Redesigning a minibinder against a Gemmata TIGR03067 protein

A phenylalanine on a β-strand, with a lysine beside it and hydrophobic side chains nearby, marked the binding site on the target, a TIGR03067 domain-containing protein from Gemmata.

Target sequence: MFSAVLVASLFAPAADLNEAARKELKALEGDWVLVSTVISGTERDLPEDEQITVSVTGTKFTFGKFGDGEVTALDPSTSPKIVDFKMLRKPESGVTNEAIFKVEKDALTVVVYLGEGSRRPANFDAATEKESQTAKFVLKRVKK

Starting minibinder, 78 residues: SEAEERKAKFLFAFILAYDLGGLELAARIISQMLGPGEGIDLTDEDLEVLREFFPDPEARAFFRKDPEADRRRIRRPA

All structures, and all verdicts on whether binding rose, fell or held, came from computation rather than experiment. The binder's first helix lay across target Phe66, Ile39 and Leu114, its second reached target Ser40 and Thr42, and its third met target Lys65 and Arg89. Below, mutated residues belong to the binder and their contact partners to the target.

1. Ala8Ile and Lys9Pro changed first-helix residues that rested on Val95, the lysine also hydrogen bonding to the Gly115 backbone. Predicted affinity decreased sharply. No reliable complex emerged, plausibly because proline disrupted the helix, though isoleucine may also have crowded Val95.

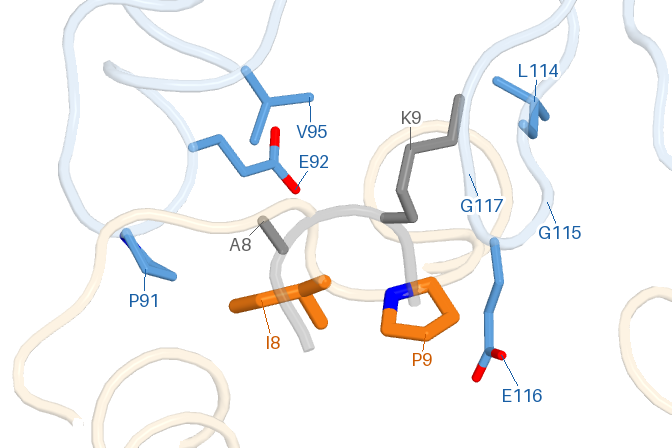
Ala8Ile and Lys9Pro are shown with old side chains gray, new ones orange, and target residues, including Val95 and Gly115, blue. Throughout, dashed lines are the polar contacts of just the one model drawn; the text counts only contacts that most of the models share.

2. Leu16Ala shortened a first-helix side chain lying against Phe63, Phe66, Leu114 and Phe137, while Glu52Asp altered a third-helix contact with Lys65. The calculation strongly disfavored the pair. The binder could not be placed with confidence, probably because alanine left that hydrophobic patch unfilled.

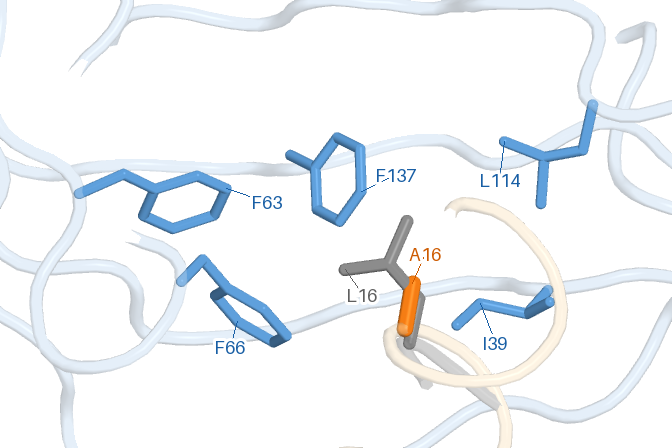
Leu16Ala is shown among target Phe63, Phe66 and Phe137.

3. Arg28Asp replaced a second-helix arginine hydrogen bonded to Thr42 and the Ser40 backbone, and Phe53Val replaced a third-helix ring against Lys65 and Phe66. Predicted binding was essentially unchanged, and the start remained the running best. Asp28 only grazed Lys130 and Val53 stayed on Lys65, while a new hydrogen bond from binder Gln32 to Ser40 perhaps compensated.

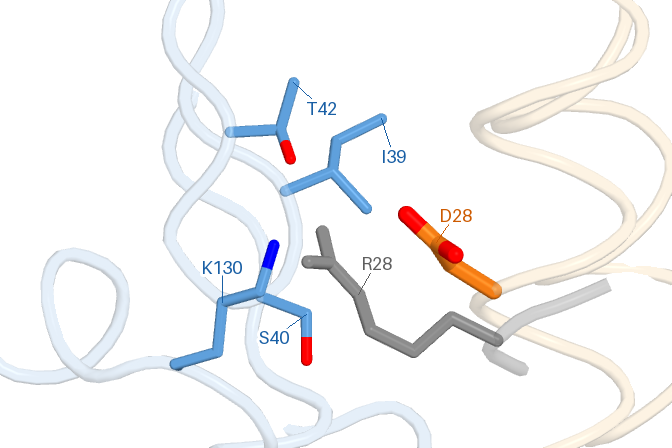
Arg28Asp is shown near target Ser40, Thr42 and Lys130.

4. In the first helix, Ala13Arg enlarged a residue touching Leu114, and Asp19Glu lengthened one that lay on Phe66 and formed a salt bridge with Lys65. Together they were predicted to weaken binding. Glu19 kept those interactions and Arg13 added Gln133, but binder Phe12 lost Phe85 and Asn97, suggesting a shifted helix.

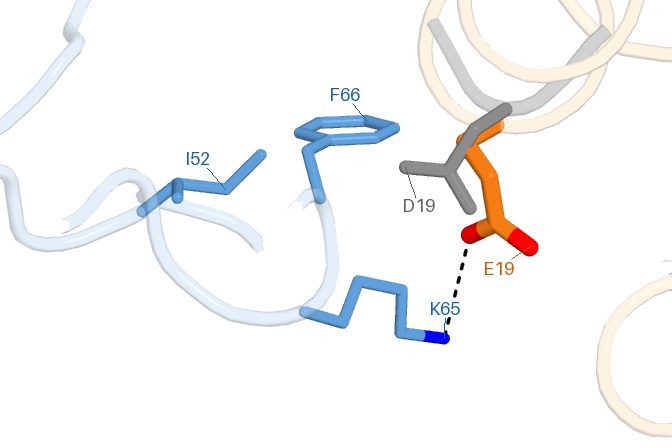
Asp19Glu is shown beside target Lys65 and Phe66.

5. Ala13Phe revisited the Leu114 contact, alongside Val49Arg at a third-helix residue touching Arg89. Predicted affinity increased, and this design became the running best. Phe13 covered Leu114 and Gln133, and Arg49 formed a salt bridge with Glu92 despite the nearby positive charge of Arg89. The added packing, the ion pair or both could have been responsible.

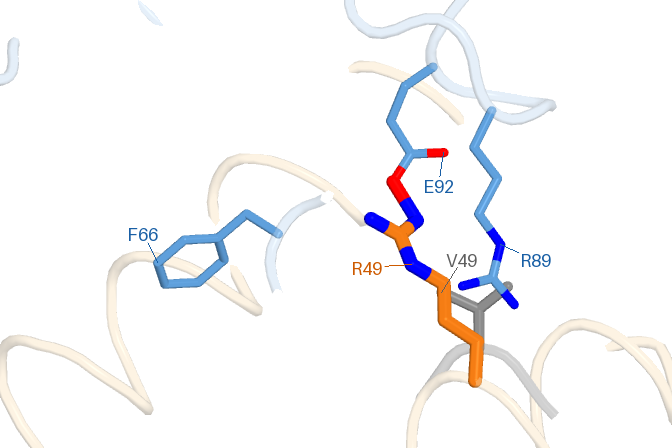
Val49Arg is shown with target Phe66, Arg89 and Glu92.

6. Phe13Arg replaced the ring on Leu114 and Gln133. Leu20Gln replaced a first-helix leucine that touched Leu34, Ile39 and Phe66 and hydrogen bonded through its backbone to Arg44. By the model, this design was less likely to bind. Arg13 hydrogen bonded to Ser40, and Gln20 to Thr37 and Arg44, but these bonds apparently did not repay the lost hydrophobic packing.

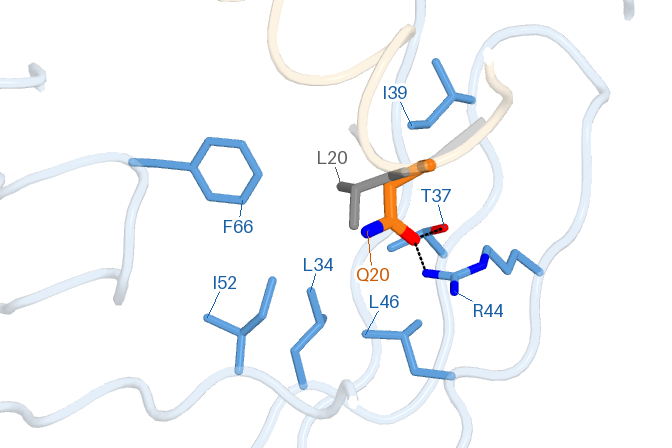
Leu20Gln is shown among target Leu34, Thr37, Ile39 and Arg44.

7. In the second helix, Leu25Asn changed a residue lying on Ile39 and Thr42, and Ile29Leu one that just brushed Ser40. The pair was predicted to weaken binding greatly. Asn25 hydrogen bonded to Thr42 but left Ile39, and Leu29 made no lasting contact. Burying a polar amide may have been costly, though the contacts hardly explained so large a drop.

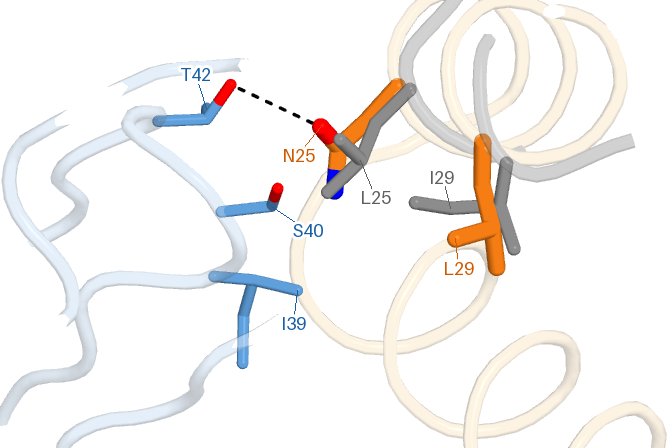
Leu25Asn and Ile29Leu are shown near target Ile39, Ser40 and Thr42.

8. Lys9Arg altered a lysine touching Val95, Glu116 and the Gly117 backbone, and Leu20Val shortened the leucine on Leu34, Ile39 and Phe66. The calculation disfavored this design. Arg9 kept only Val95, while Val20 met Thr37, Ile39 and Thr42, seemingly too short to reach Leu34 and Phe66.

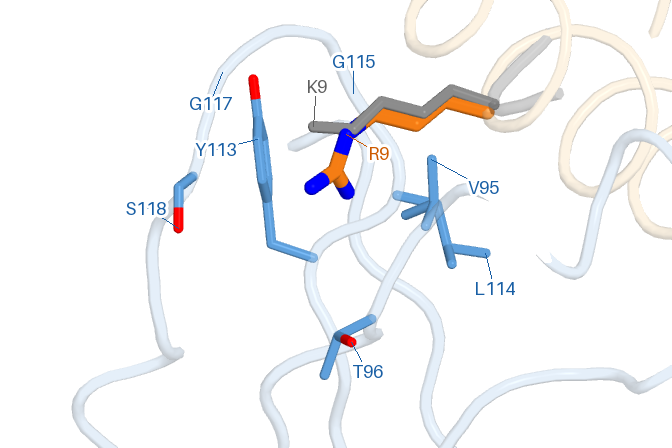
Lys9Arg is shown beside target Val95 and Gly117.

9. Phe13Tyr added a hydroxyl to the ring on Leu114 and Gln133, and Ile29His changed the residue skimming Ser40. Predicted affinity decreased. Tyr13 kept its neighbors, added Ile39 and hydrogen bonded to Ser40, while His29 made only glancing contact. The contacts gave no clear explanation, though stripping water from either polar group might have carried a cost.

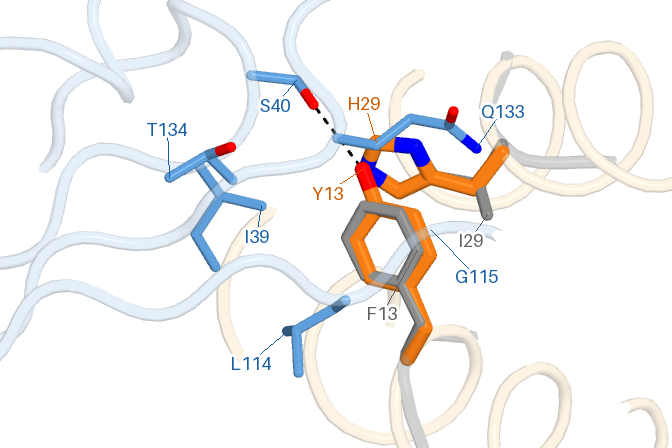
Phe13Tyr and Ile29His are shown with target Ile39, Ser40 and Leu114.

10. Leu20Glu put a charge at the position facing Leu34, Ile39 and Phe66, and Arg49Lys replaced the partner of Glu92. These mutations were predicted to weaken binding. Glu20 formed a salt bridge with Arg44 but gave up Leu34 and Phe66, and Lys49 no longer paired with Glu92. Either loss could have outweighed the new bridge.

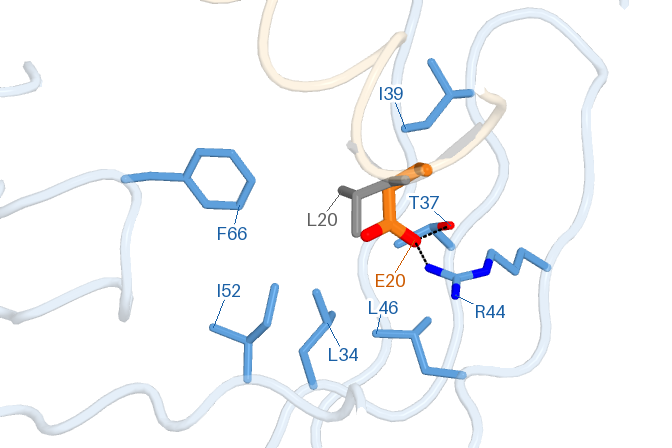
Leu20Glu is shown among target Thr37, Ile39, Arg44 and Leu46.

11. Leu11Gln changed a first-helix contact with Pro91, and Leu16Val trimmed the leucine on Phe63 and Phe66. The model rated this design less likely to bind. Gln11 stayed on Pro91, but Val16 touched only Phe137. As with alanine earlier, a shorter side chain probably filled the aromatic patch poorly.

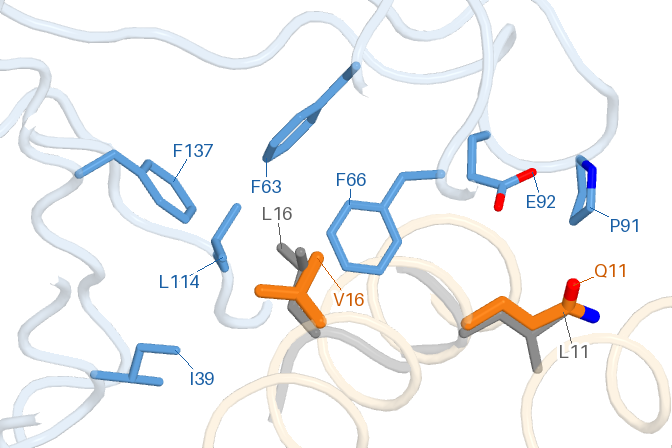
Leu16Val and Leu11Gln are shown with target Phe66, Pro91 and Phe137.

12. Leu20Pro replaced the leucine against Leu34, Ile39 and Phe66, and Arg49Glu reversed the charge paired with Glu92. Predicted affinity fell steeply. No dependable binding arrangement was found; proline may have distorted the helix, and glutamate may have repelled Glu92.

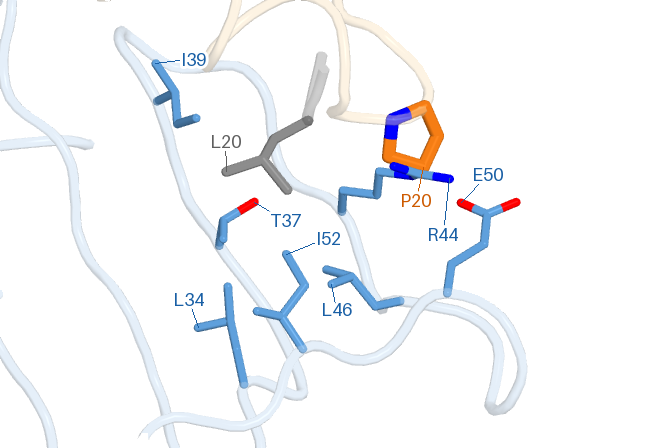
Leu20Pro is laid onto the earlier design's pose, near target Leu34, Ile39 and Arg44.

13. Phe12Gln replaced a first-helix ring against Met87, Glu92 and Leu114, and Asp19Tyr replaced the aspartate that paired with Lys65 and touched Phe66. The calculation favored this design, making it the running best. Gln12 stayed against Glu92 and hydrogen bonded to Asn97, Tyr19 lay on Lys65 and Phe66, and binder Phe13 and Leu16 gained Ile39 and Phe137, respectively. An amide plausibly suited the polar rim and a ring suited Phe66, but their contributions could not be separated.

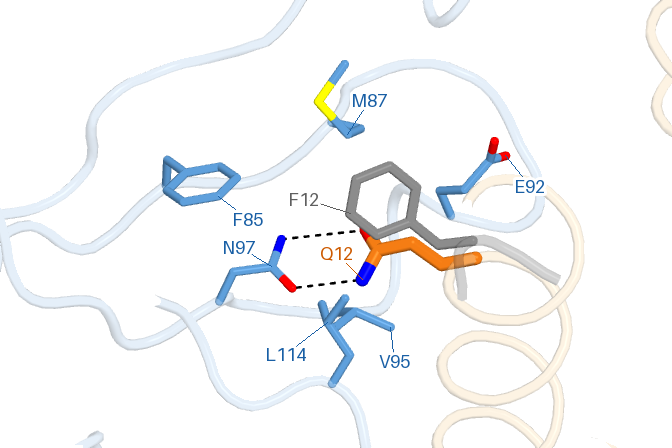
Phe12Gln is shown with target Met87, Glu92 and Asn97.

14. Leu20Phe enlarged the residue on Leu34, Ile39 and Phe66, and Gly21Phe added a ring where there had been no stable contact. Predicted affinity held level, and neither was kept. Phe20 additionally reached Thr37, Leu46 and Ile52, and Phe21 spread over Ile39, Thr42 and their neighbors. Losses elsewhere, including binder Leu25 leaving Thr42, may have offset these gains.

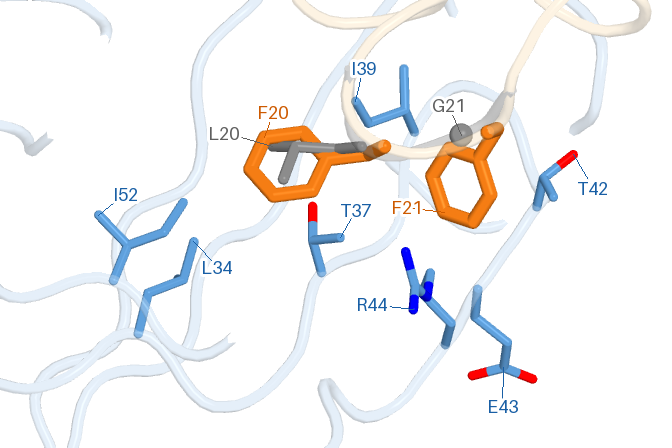
Leu20Phe and Gly21Phe are shown against target Leu34, Thr37, Ile39 and Thr42.

15. Phe13Gln removed the ring on Ile39, Leu114 and Gln133, and Leu25Trp enlarged the residue on Ile39 and Thr42. The combination was predicted to weaken binding. Gln13 retained only Leu114, hydrogen bonding to its backbone, and Trp25 added Arg44, while binder Leu20 slipped off Leu34 and Ile39. Poorer packing along the first helix was the likely cause.

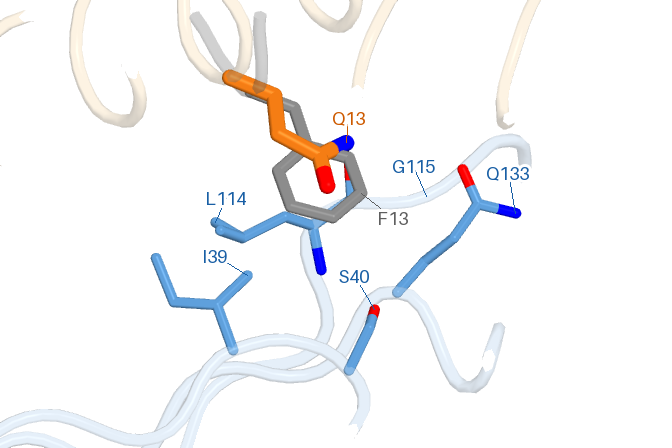
Phe13Gln is shown near target Ile39, Leu114 and Gln133.

16. Arg6Lys changed a first-helix residue in a salt bridge with Glu116, and Ala27Glu a second-helix residue without persistent target contact. The calculation had no clear preference, so the running best stood. Lys6 preserved the bridge and Glu27 stayed off the target, which probably explained the tie.

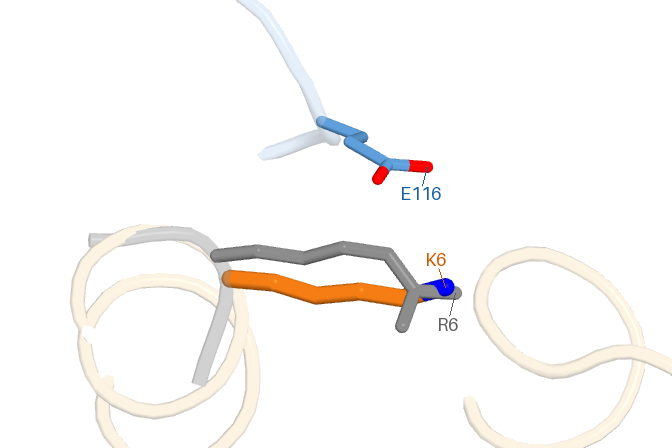
Arg6Lys is shown beside target Glu116.

17. Leu20Phe returned at the position on Leu34, Ile39 and Phe66, now with Leu25Val at the contact with Ile39 and Thr42. By the model, binding was about as likely as before, and the pair was not retained. Phe20 spread to Phe63 and Ile52, among others, but Val25 and binder Phe13 both lost Ile39, possibly an even trade.

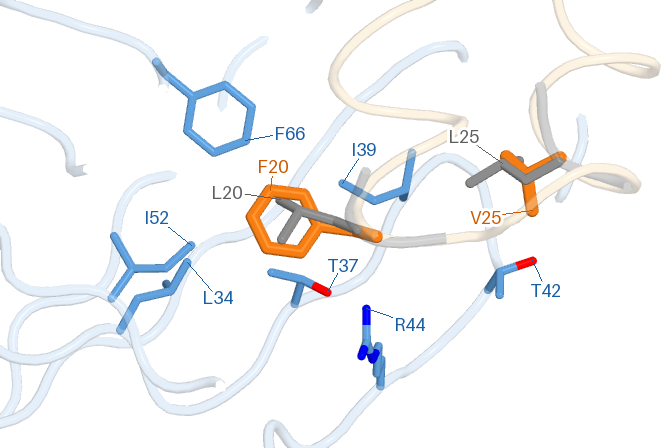
Leu20Phe and Leu25Val are shown with target Ile39, Thr42, Ile52 and Phe66.

18. Arg28Ile replaced the arginine hydrogen bonded to Thr42 and the Ser40 and Lys130 backbones, and Asp46Asn neutralized a third-helix residue grazing Pro91. Predicted affinity scarcely moved, leaving the running best in place. Ile28 only brushed Thr42, and Asn46 still grazed Pro91. As in design 3, binder Gln32 picked up Ser40, perhaps covering for the arginine.

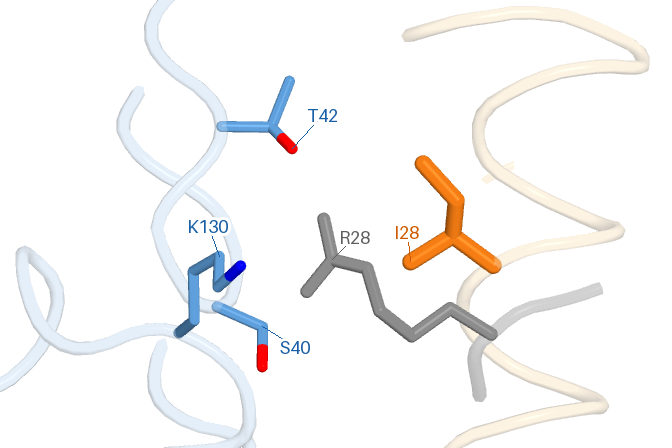
Arg28Ile is shown near target Ser40, Thr42 and Lys130.

Design 13 was the best overall. It carried Phe12Gln, Ala13Phe, Asp19Tyr and Val49Arg, had a confidently modelled interface, and was strongly favored over the start by the calculation.

Final sequence: SEAEERKAKFLQFFILAYYLGGLELAARIISQMLGPGEGIDLTDEDLERLREFFPDPEARAFFRKDPEADRRRIRRPA

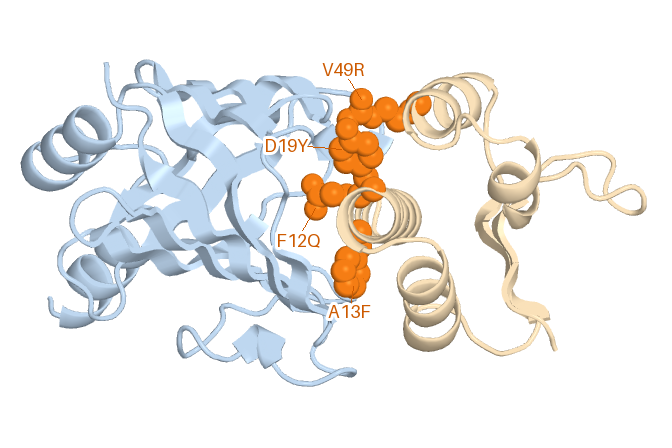
The final complex is shown with the target pale blue, the binder pale orange, and side chains that differ from the start as orange spheres.

The predictions favored a hydrophobic face on the binder's first helix: Phe13 on target Ile39 and Leu114, Leu16 on target Phe66 and Phe137, and leucine or phenylalanine at position 20 reaching target Leu34 and Phe66. Around it they favored binder Gln12 by target Asn97, Tyr19 over target Lys65 and Phe66, Arg49 paired with target Glu92, and a modest aliphatic side chain at position 25. Because mutations came in pairs, each preference remained an inference. Binder position 28 tolerated very different residues, and extra aromatic bulk at 20 and 21 brought no net predicted gain. The disfavored designs suggested avoiding proline in the first helix, shorter side chains at 16 or 20, and polar ones at 13, 20 or 25, even where these offered new hydrogen bonds.